The target was the N-acyl amino acid synthase FeeM catalytic core domain-containing protein from Xanthomonas campestris pv. translucens.

Target sequence: MFQELEAMRNQASYQFAFYMHDELVGGARLTSVGHGLTLSERLADVRALTGAQSLLEVNRLVVREDMRGTTVATDALRQCFGWVREWTIHSGLVALCQPHFVRLYQRVGARVIAAGIPAPGISTKQYSLINLIFEE

Starting nanobody (VHH), numbered sequentially along the chain: QVQLVESGGGLVQPGGSLRLSCVASGFTVSDYNINWFRQAPGKEREFVAGVESRSGATYYADSVKGRFTVSRDDAKNTVYLQMNSLKPEDTGVYYCKRTKAGTNLVLWGQGTQVTVSS

Predicted starting complex, target first:
């Protein structure tokens, strides 16, 4: 469990820093979909697949190397998703991830909405598109 | 039916006051965080003030601190936003929003218009 979450907003993104005992242990960037700045909107029709507007893409989740294999990544996602739910207008989140990261997002309540999305360039790489839409 | 209904908006002169109401139906208001947001023309909706479930702790955007007060009346299942010393930049549609920690639940109201103009 993080002791501190910092969030900073710029025009298109929210930047998050995660701390444990005053040490930086990770960060995340969540970027607005619909402005040509996200990989998900370049590779998929996000609005058609989600039925939602005002989404953020998780496009930079980093965890300090000595914290990998712990609950830090799922805790970080839960914390920043909760912050977005509480303090912003956004209706949910999406991410493009390689198949081995899908389980990370599923642990925080996201679901796969498309799979087998080819990466740019060499066709052997594929992404899954996941979302979490805030519900009424 | 689960819903939030805002009321109390109107036209007011600078320096005036308004009290907005957010009436909850179909759920107990103290079980949820209730936050006020506002949207000025041509701008994104922004956080204004909120009250945390159970504890009743209150939070305010810097632009409204000292002028606005949020409160909750559990008997009436209602959250209020008392807006004093209103400025033209407070003009916008005011929405209340329900959230619950540890969930992905979000419910918005329909909004009430506040216009601060001489």
């Amino acid at each position: 469990m993080f002791q501190e979450l910092e969030a900073m907003r710029n025009q298109a993104s929210y930047q998050f820093a995660f701390y444990m005992h005053d040490e930086l242990v990770g960060g995340a960037r969540l970027t607005s979909v619909g402005h040509g700045l996200t990989l998900s909107e370049r590779l998929a029709d996000v609005r058609a697949l989600t039925g939602a507007q005002s989404l953020l893409e998780v496009n930079r989740l980093v965890v300090r190397e000595d914290m990998r294999g712990t609950t830090v990544a799922t805790d970080a996602l839960r914390q920043c998703f909760g912050w977005v739910r509480e303090w912003t207008i956004h209706s949910g989140l999406v991410a493009l991830c390689q198949p081995h990261f899908v389980r990370l997002y599923q642990r925080v309540g996201a679901r796969v909405i498309a799979a087998g999305i080819p990466a740019p360039g060499i066709s052997t790489k594929q992404y899954s598109l996941i979302n979490l839409i805030f519900e009424e | 039916q689960v819903q939030l209904v805002e009321s109390g908006g109107g036209l007011v002169q600078p320096g005036g006051s308004l009290r907005l109401s957010c009436v909850a139906s179909g759920f107990t208001v103290s079980d949820y965080n209730i936050n006020w947001f506002r949207q000025a023309p041509g701008k994104e909706r922004e956080f204004v003030a909120g009250v945390e479930s159970r504890s009743g702790a209150t939070y305010y955007a810097d632009s409204v601190k000292g002028r606005f007060t949020v409160s909750r009346d559990d008997a009436k299942n209602t959250v209020y936003l008392q807006m004093n010393s209103l400025k033209p930049e407070d003009t916008g549609v005011y929405y209340c929003k329900r959230t619950k920690a540890g969930t992905n639940l979000v419910l918005w109201g329909q909004g009430t218009q506040v216009t601060v103009s001489s």

All structures and binding effects described here were computed, and none was measured.

In the first round, the CDR3 edit K97Y was predicted to be strongly deleterious relative to the starting nanobody. K97 had donated hydrogen bonds to the backbone of target R85 and T88, where a helix gives way to a loop, and the variant could not be placed reliably on the target. A flexible lysine can reach backbone carbonyls in a way that a rigid aromatic ring probably could not. The starting sequence remained the working design.

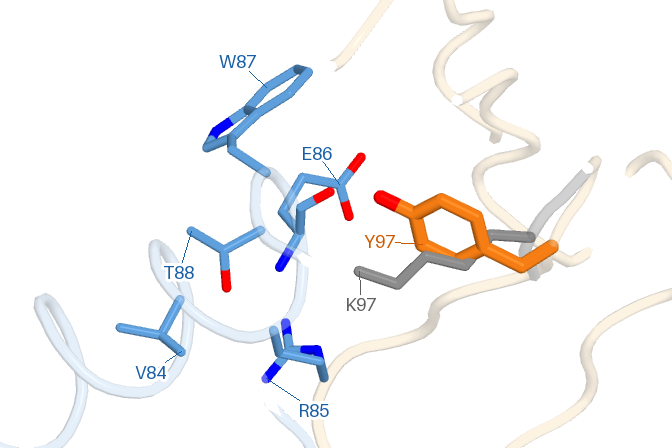
Binder edit K97Y is laid onto the earlier pose near target R85, E86 and T88, with the old side chain in gray, the new one in orange and target residues in blue. Throughout, dashed lines are the polar contacts of just the one model drawn; the text counts only contacts that most of the models share.

The second round combined K100D and N104T in CDR3, and the pair ranked far lower than the working design. K100 had only grazed target R85, whereas N104 had hydrogen-bonded to the backbone of target I133 and E135 and rested against F134. The variant had no dependable binding geometry, and the loss could not be assigned to either edit from this round. Both were dropped.

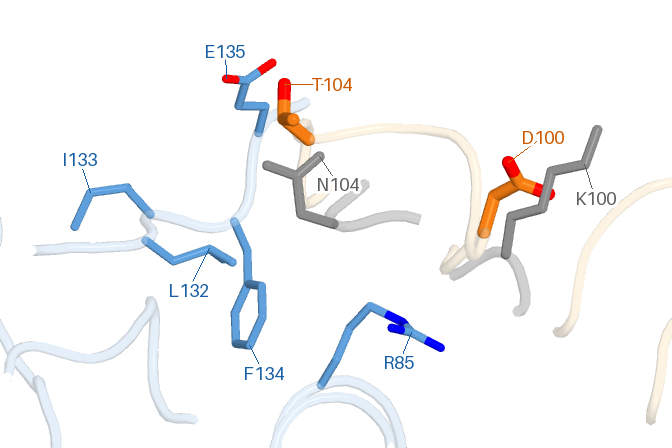
Binder edits N104T and K100D are laid onto the earlier pose near target R85, I133, F134 and E135.

L105Y, also in CDR3, scored below the working design and was set aside. The leucine had made only marginal contact with target R85, E135 and E136, yet with tyrosine the arrangement of the complex became uncertain. Such light contacts explained little, although a large ring may have been hard to accommodate there.

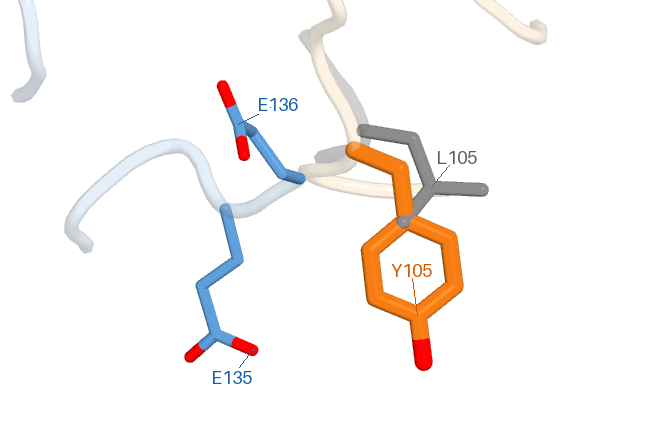
Binder edit L105Y is shown beside target E135 and E136.

At the next CDR3 position, V106F was predicted to be very harmful. V106 had lain against target R85 and F134 while its backbone paired with that of E135 and E136. No reliable complex emerged with phenylalanine, whose bulk plausibly prevented the two main chains from approaching closely. Valine was retained.

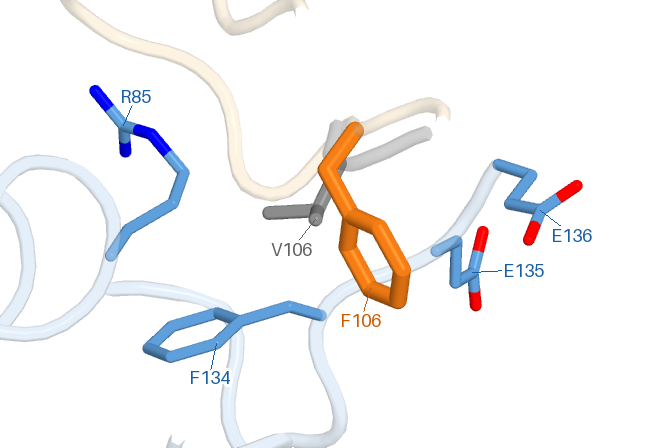
Binder edit V106F is shown with target R85, F134, E135 and E136.

The fifth round introduced N35I, at the end of CDR1, and the variant ranked lower. N35 had hydrogen-bonded to both the side chain and the backbone of target E86. Isoleucine could offer neither bond, but the variant's placement was too uncertain to show whether this was the cause. The edit was discarded.

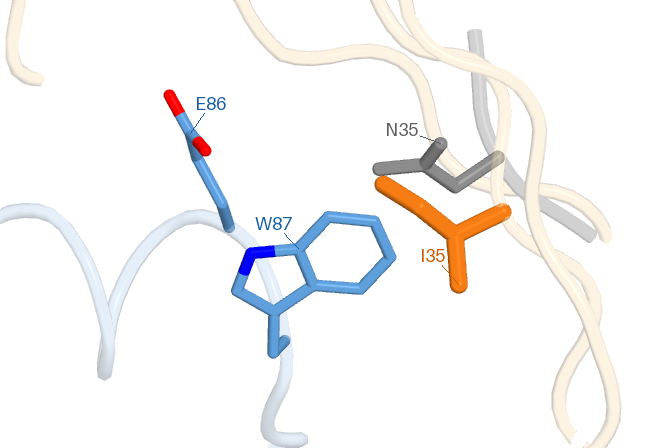
Binder edit N35I is shown near target E86 and W87.

N35P, at the same position, was predicted to be beneficial. Proline also gave up the hydrogen bonds to target E86, but it settled against target W87. Binder N33 gained contact with W87 and K97 with E86, while T99 lost its hydrogen bond to E86 and L107 its contact with E136. Proline rings often sit well against aromatic faces, which may have outweighed these losses. The asparagine's bonds were evidently dispensable, and the P35 variant became the working design.

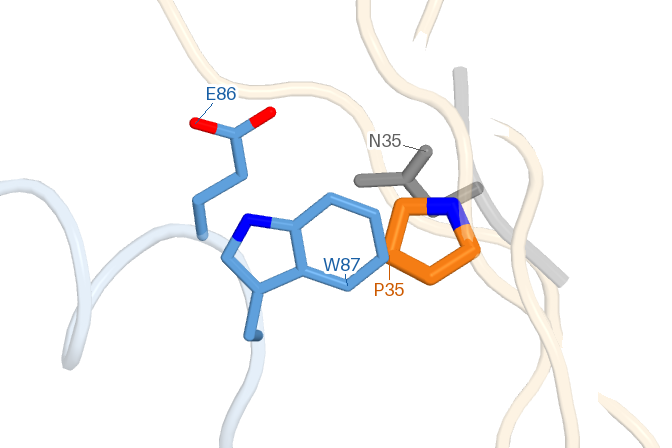
Binder edit N35P is shown near target E86 and W87.

The seventh round paired the reversion P35N with K100D and scored far below the working design. P35 had contacted target W87, and the backbone of K100 had by then formed a hydrogen bond with target R85. The variant had no well-defined position on the target. It differed from the starting nanobody, which did have one, only by K100D, suggesting that aspartate was poorly tolerated in that background. Neither edit was kept.

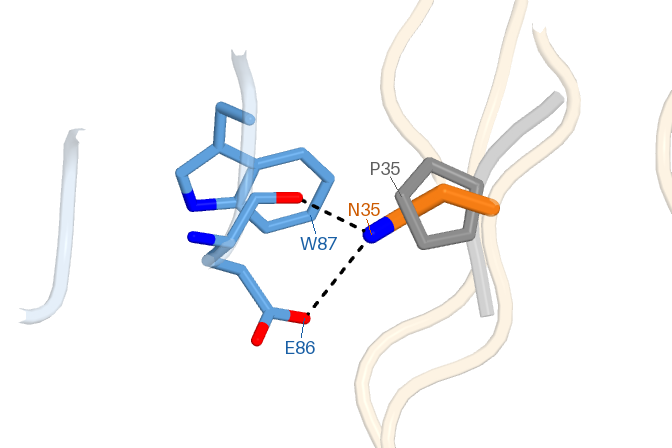
Binder edit P35N is shown with target E86 and W87.

P35R and N104W, made together in the eighth round, ranked higher than the working design. R35 preserved the contact with target W87 and added packing and a salt bridge with E86. N104 had been confined to target I133, F134 and E135, but W104 reached across R78, F81, G82 and R85 on the helix as well as L132 and F134, and hydrogen-bonded to the backbone of V108. An indole suits such a site, offering a broad nonpolar face and an NH donor. Binder T99 regained its bond to E86 and V106 paired with the backbone of F134, while N33 and K97 lost some packing. This round could not divide the credit between the edits, and both were carried forward.

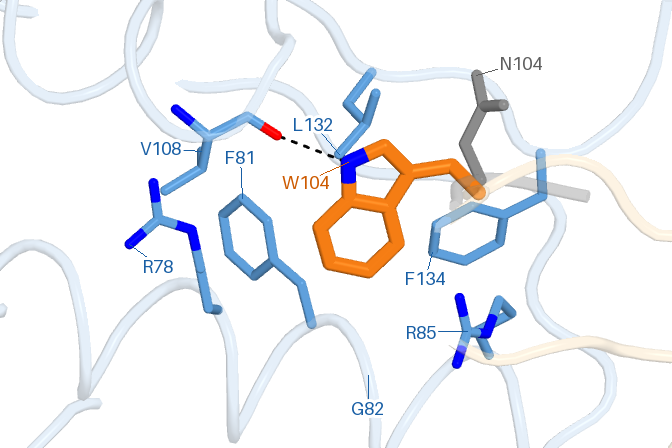
Binder edit N104W is shown among target R78, F81, G82, R85, V108, L132 and F134.

The CDR3 edit T99K was predicted to be strongly deleterious and was not adopted. T99 had rested against target E86 and hydrogen-bonded to it. Although lysine might have been expected to complement the glutamate, no trustworthy complex was obtained. The site probably favored a short, uncharged side chain over a long, charged one.

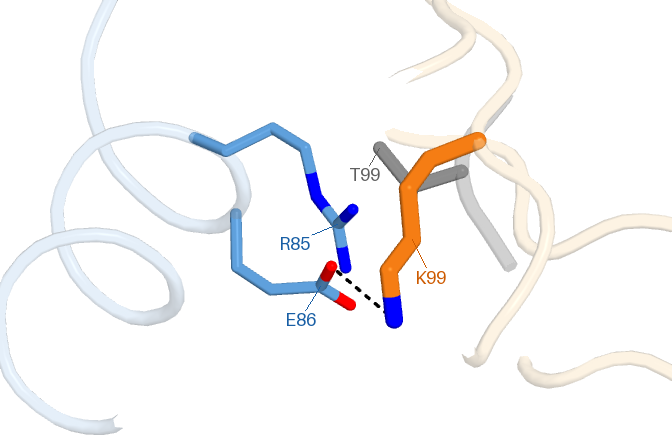
Binder edit T99K is shown beside target R85 and E86.

In the tenth round, W104D scored far below the working design. Aspartate touched target F134 and formed a backbone hydrogen bond with E135, but the tryptophan's contacts with R78, F81, G82, R85, L132 and V108 all disappeared. The backbone pairing of binder V106 also shifted from F134 to E135. A small, charged residue presumably left the largely nonpolar site unfilled, which pointed to W104 as a major anchor. Tryptophan stayed.

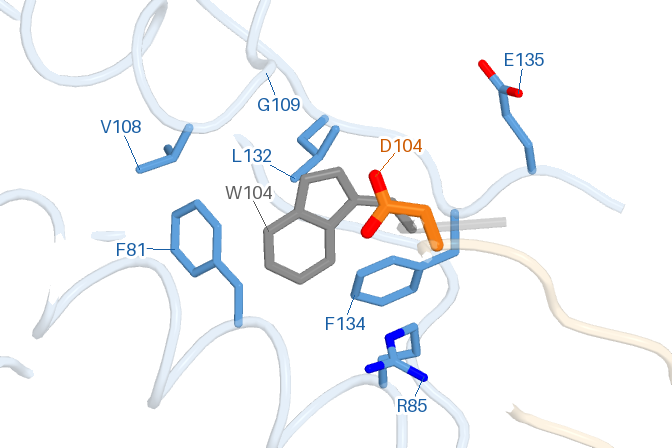
Binder edit W104D is shown with target F81, R85, V108, L132, F134 and E135.

R35L was predicted to be neutral. Leucine lay against target E86 and W87, as arginine had, but could not form the salt bridge. Elsewhere, binder L105 gained contact with F134 and framework W108 lost contact with I89. The salt bridge therefore seemed to add little in this background, making W104 the likelier source of the gain in the eighth round. The working design kept R35.

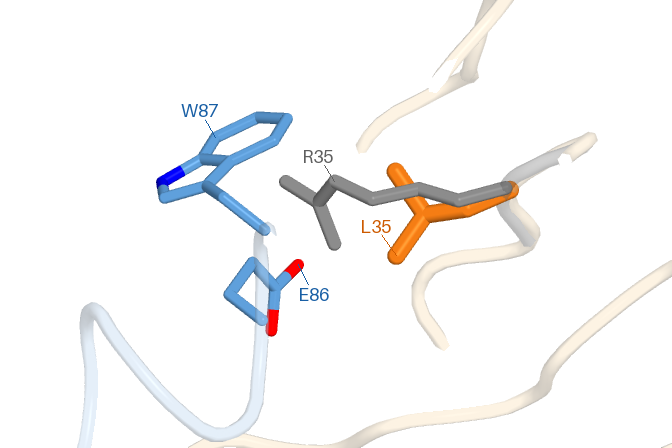
Binder edit R35L is shown next to target E86 and W87.

Made alone in the twelfth round, K100D was predicted to be harmless. The lysine had only brushed target R85; the aspartate hydrogen-bonded to it through its own backbone, and binder L105 gained contact with F134. Neither side chain appeared to contribute much directly. The contrast with the seventh round suggested that tolerance depended on the rest of the interface, which now included R35 and W104. The edit offered no advantage and was left out.

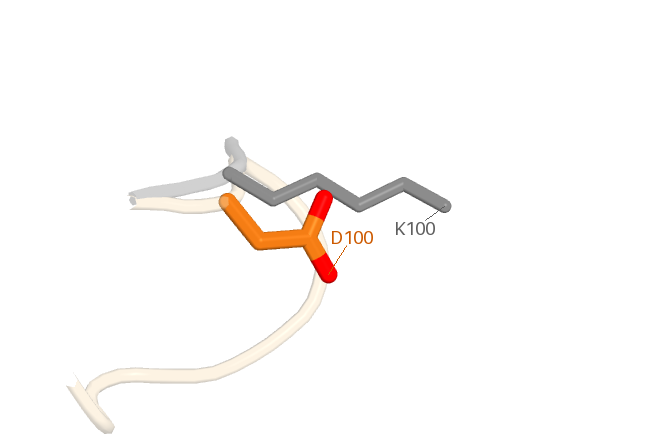
Binder edit K100D is shown with no target residue near enough to be drawn.

L105V ranked higher and entered the working design. Leucine had contacted target E136, whereas valine lay against E135. The backbone pairing of binder V106 moved from F134 to E135, and T99 gained contact with R85. Given the earlier result with tyrosine, a compact side chain seemed to suit this position, perhaps because β-branched valine favors the extended conformation needed for pairing with the target's main chain.

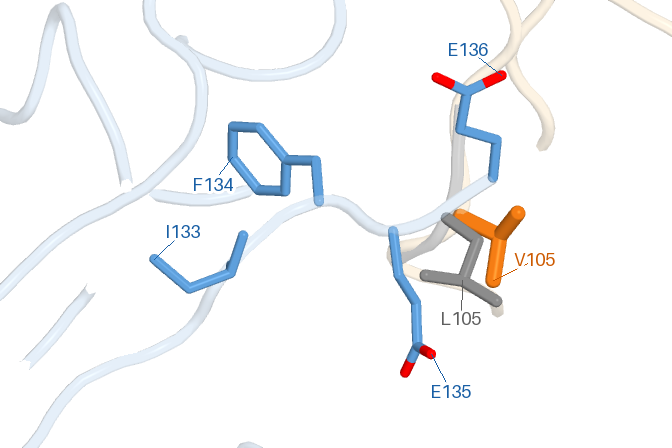
Binder edit L105V is shown alongside target I133, F134, E135 and E136.

The fourteenth round combined R35L with T99D and was predicted to be very harmful. R35 had contacted target W87 and formed a salt bridge with E86, while T99 had touched R85 and hydrogen-bonded to E86. The variant's binding mode was unresolved. Because R35L alone had been neutral in a closely related design, T99D was the more likely cause, as it would have placed a carboxylate beside E86 just as the neighboring positive charge was removed. Both edits were rejected.

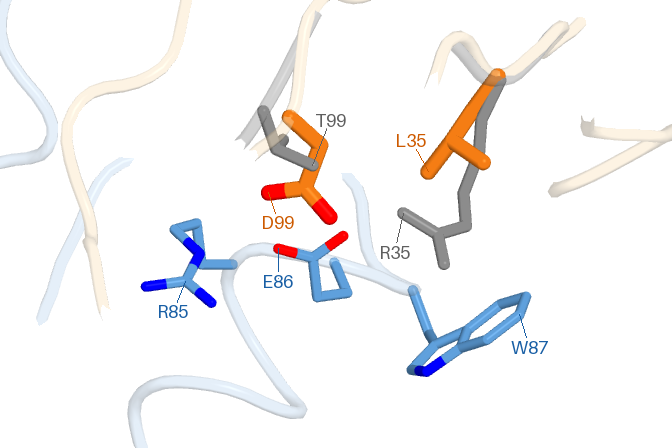
Binder edits T99D and R35L are laid onto the earlier pose near target R85, E86 and W87.

T103R, in CDR3, was predicted to be helpful and was carried forward. Both threonine and arginine hydrogen-bonded to target R85 through their backbone, and the new side chain made no contact of its own. Nearby, binder W104 gained a backbone hydrogen bond with E135 and L107 gained contact with E136, while V106 lost contact with R85. The benefit may have come indirectly from a better-seated loop, but the contacts at position 103 did not explain it.

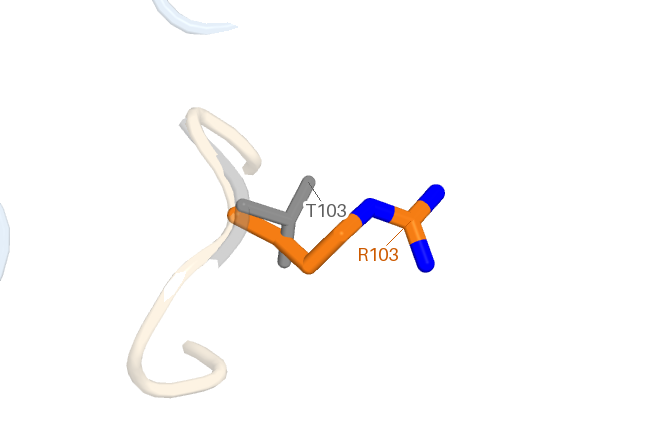
Binder edit T103R is shown with no target residue close enough to appear.

The CDR3 edit R98K scored below the working design. R98 had made slight contact with target E136, and lysine made no consistent contact with the target. Since the charge was unchanged, arginine's longer reach or a role in supporting the loop may have mattered, though so faint a contact left the cause open. Arginine was retained.

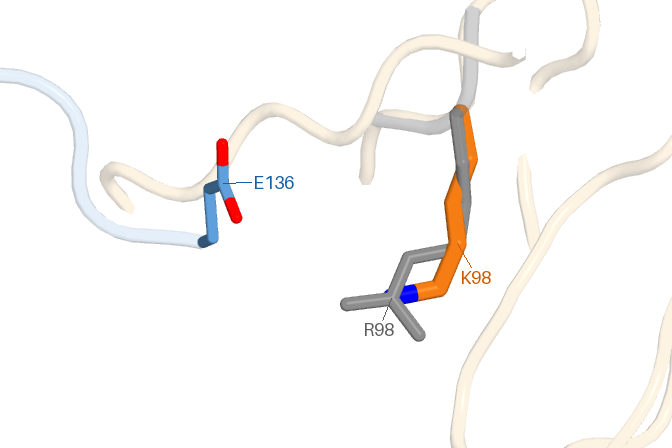
Binder edit R98K is shown near target E136.

R35K ranked about level with the working design. Lysine preserved the salt bridge with target E86 and the contact with W87, although it no longer packed against E86, and framework F37 lost contact with T88. The two basic residues appeared to serve equally well, and R35 remained.

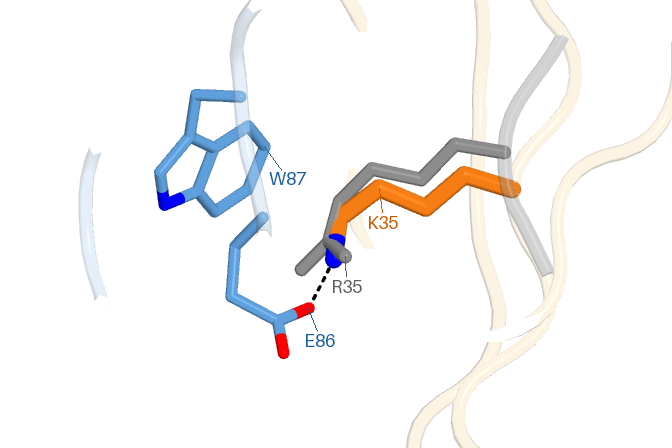
Binder edit R35K is shown with target E86 and W87.

Y59H, in CDR2, was predicted to be neutral. Histidine lay against target W87 just as tyrosine had, suggesting that a smaller aromatic ring sufficed for this contact. The working design was left unchanged.

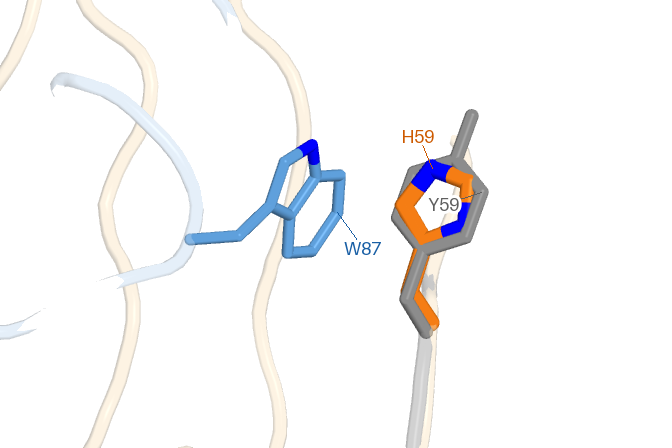
Binder edit Y59H is shown beside target W87.

The best design overall was the one reached in the fifteenth round, carrying N35R, T103R, N104W and L105V. It ranked far higher in predicted binding than the starting nanobody, and its interface was modelled with confidence.

Final sequence: QVQLVESGGGLVQPGGSLRLSCVASGFTVSDYNIRWFRQAPGKEREFVAGVESRSGATYYADSVKGRFTVSRDDAKNTVYLQMNSLKPEDTGVYYCKRTKAGRWVVLWGQGTQVTVSS

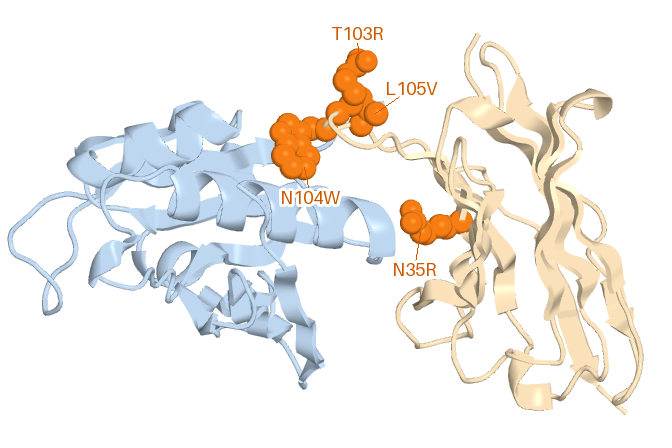
The final complex is shown with the target in pale blue, the binder in pale orange and the side chains that differ from the start as orange spheres.

Overall, the predictions favored a binder that filled the site formed by target F81, G82, R85, V108, L132 and F134 with a large aromatic side chain, here W104. They also favored main-chain pairing with target E135, supported by compact valines at binder positions 105 and 106. At the end of the target helix, the preferred partners were K97 for the backbone of R85 and T88, and the small, uncharged T99 for E86. Arginine was preferred over lysine at binder position 98 and over threonine at 103, for less certain reasons.

Target W87, T88 and I89 were covered by binder framework residues F37, R45 and F47, which were never varied, with an aromatic ring at position 59 also meeting W87. Binder position 35 accepted arginine, lysine or leucine, all of which contacted W87, so a positive charge there appeared optional. The predictions argued against bulky aromatics at binder positions 97, 105 and 106, a charged residue at 99 and aspartate at 104, and, in the earlier backgrounds, against isoleucine at 35 and aspartate at 100.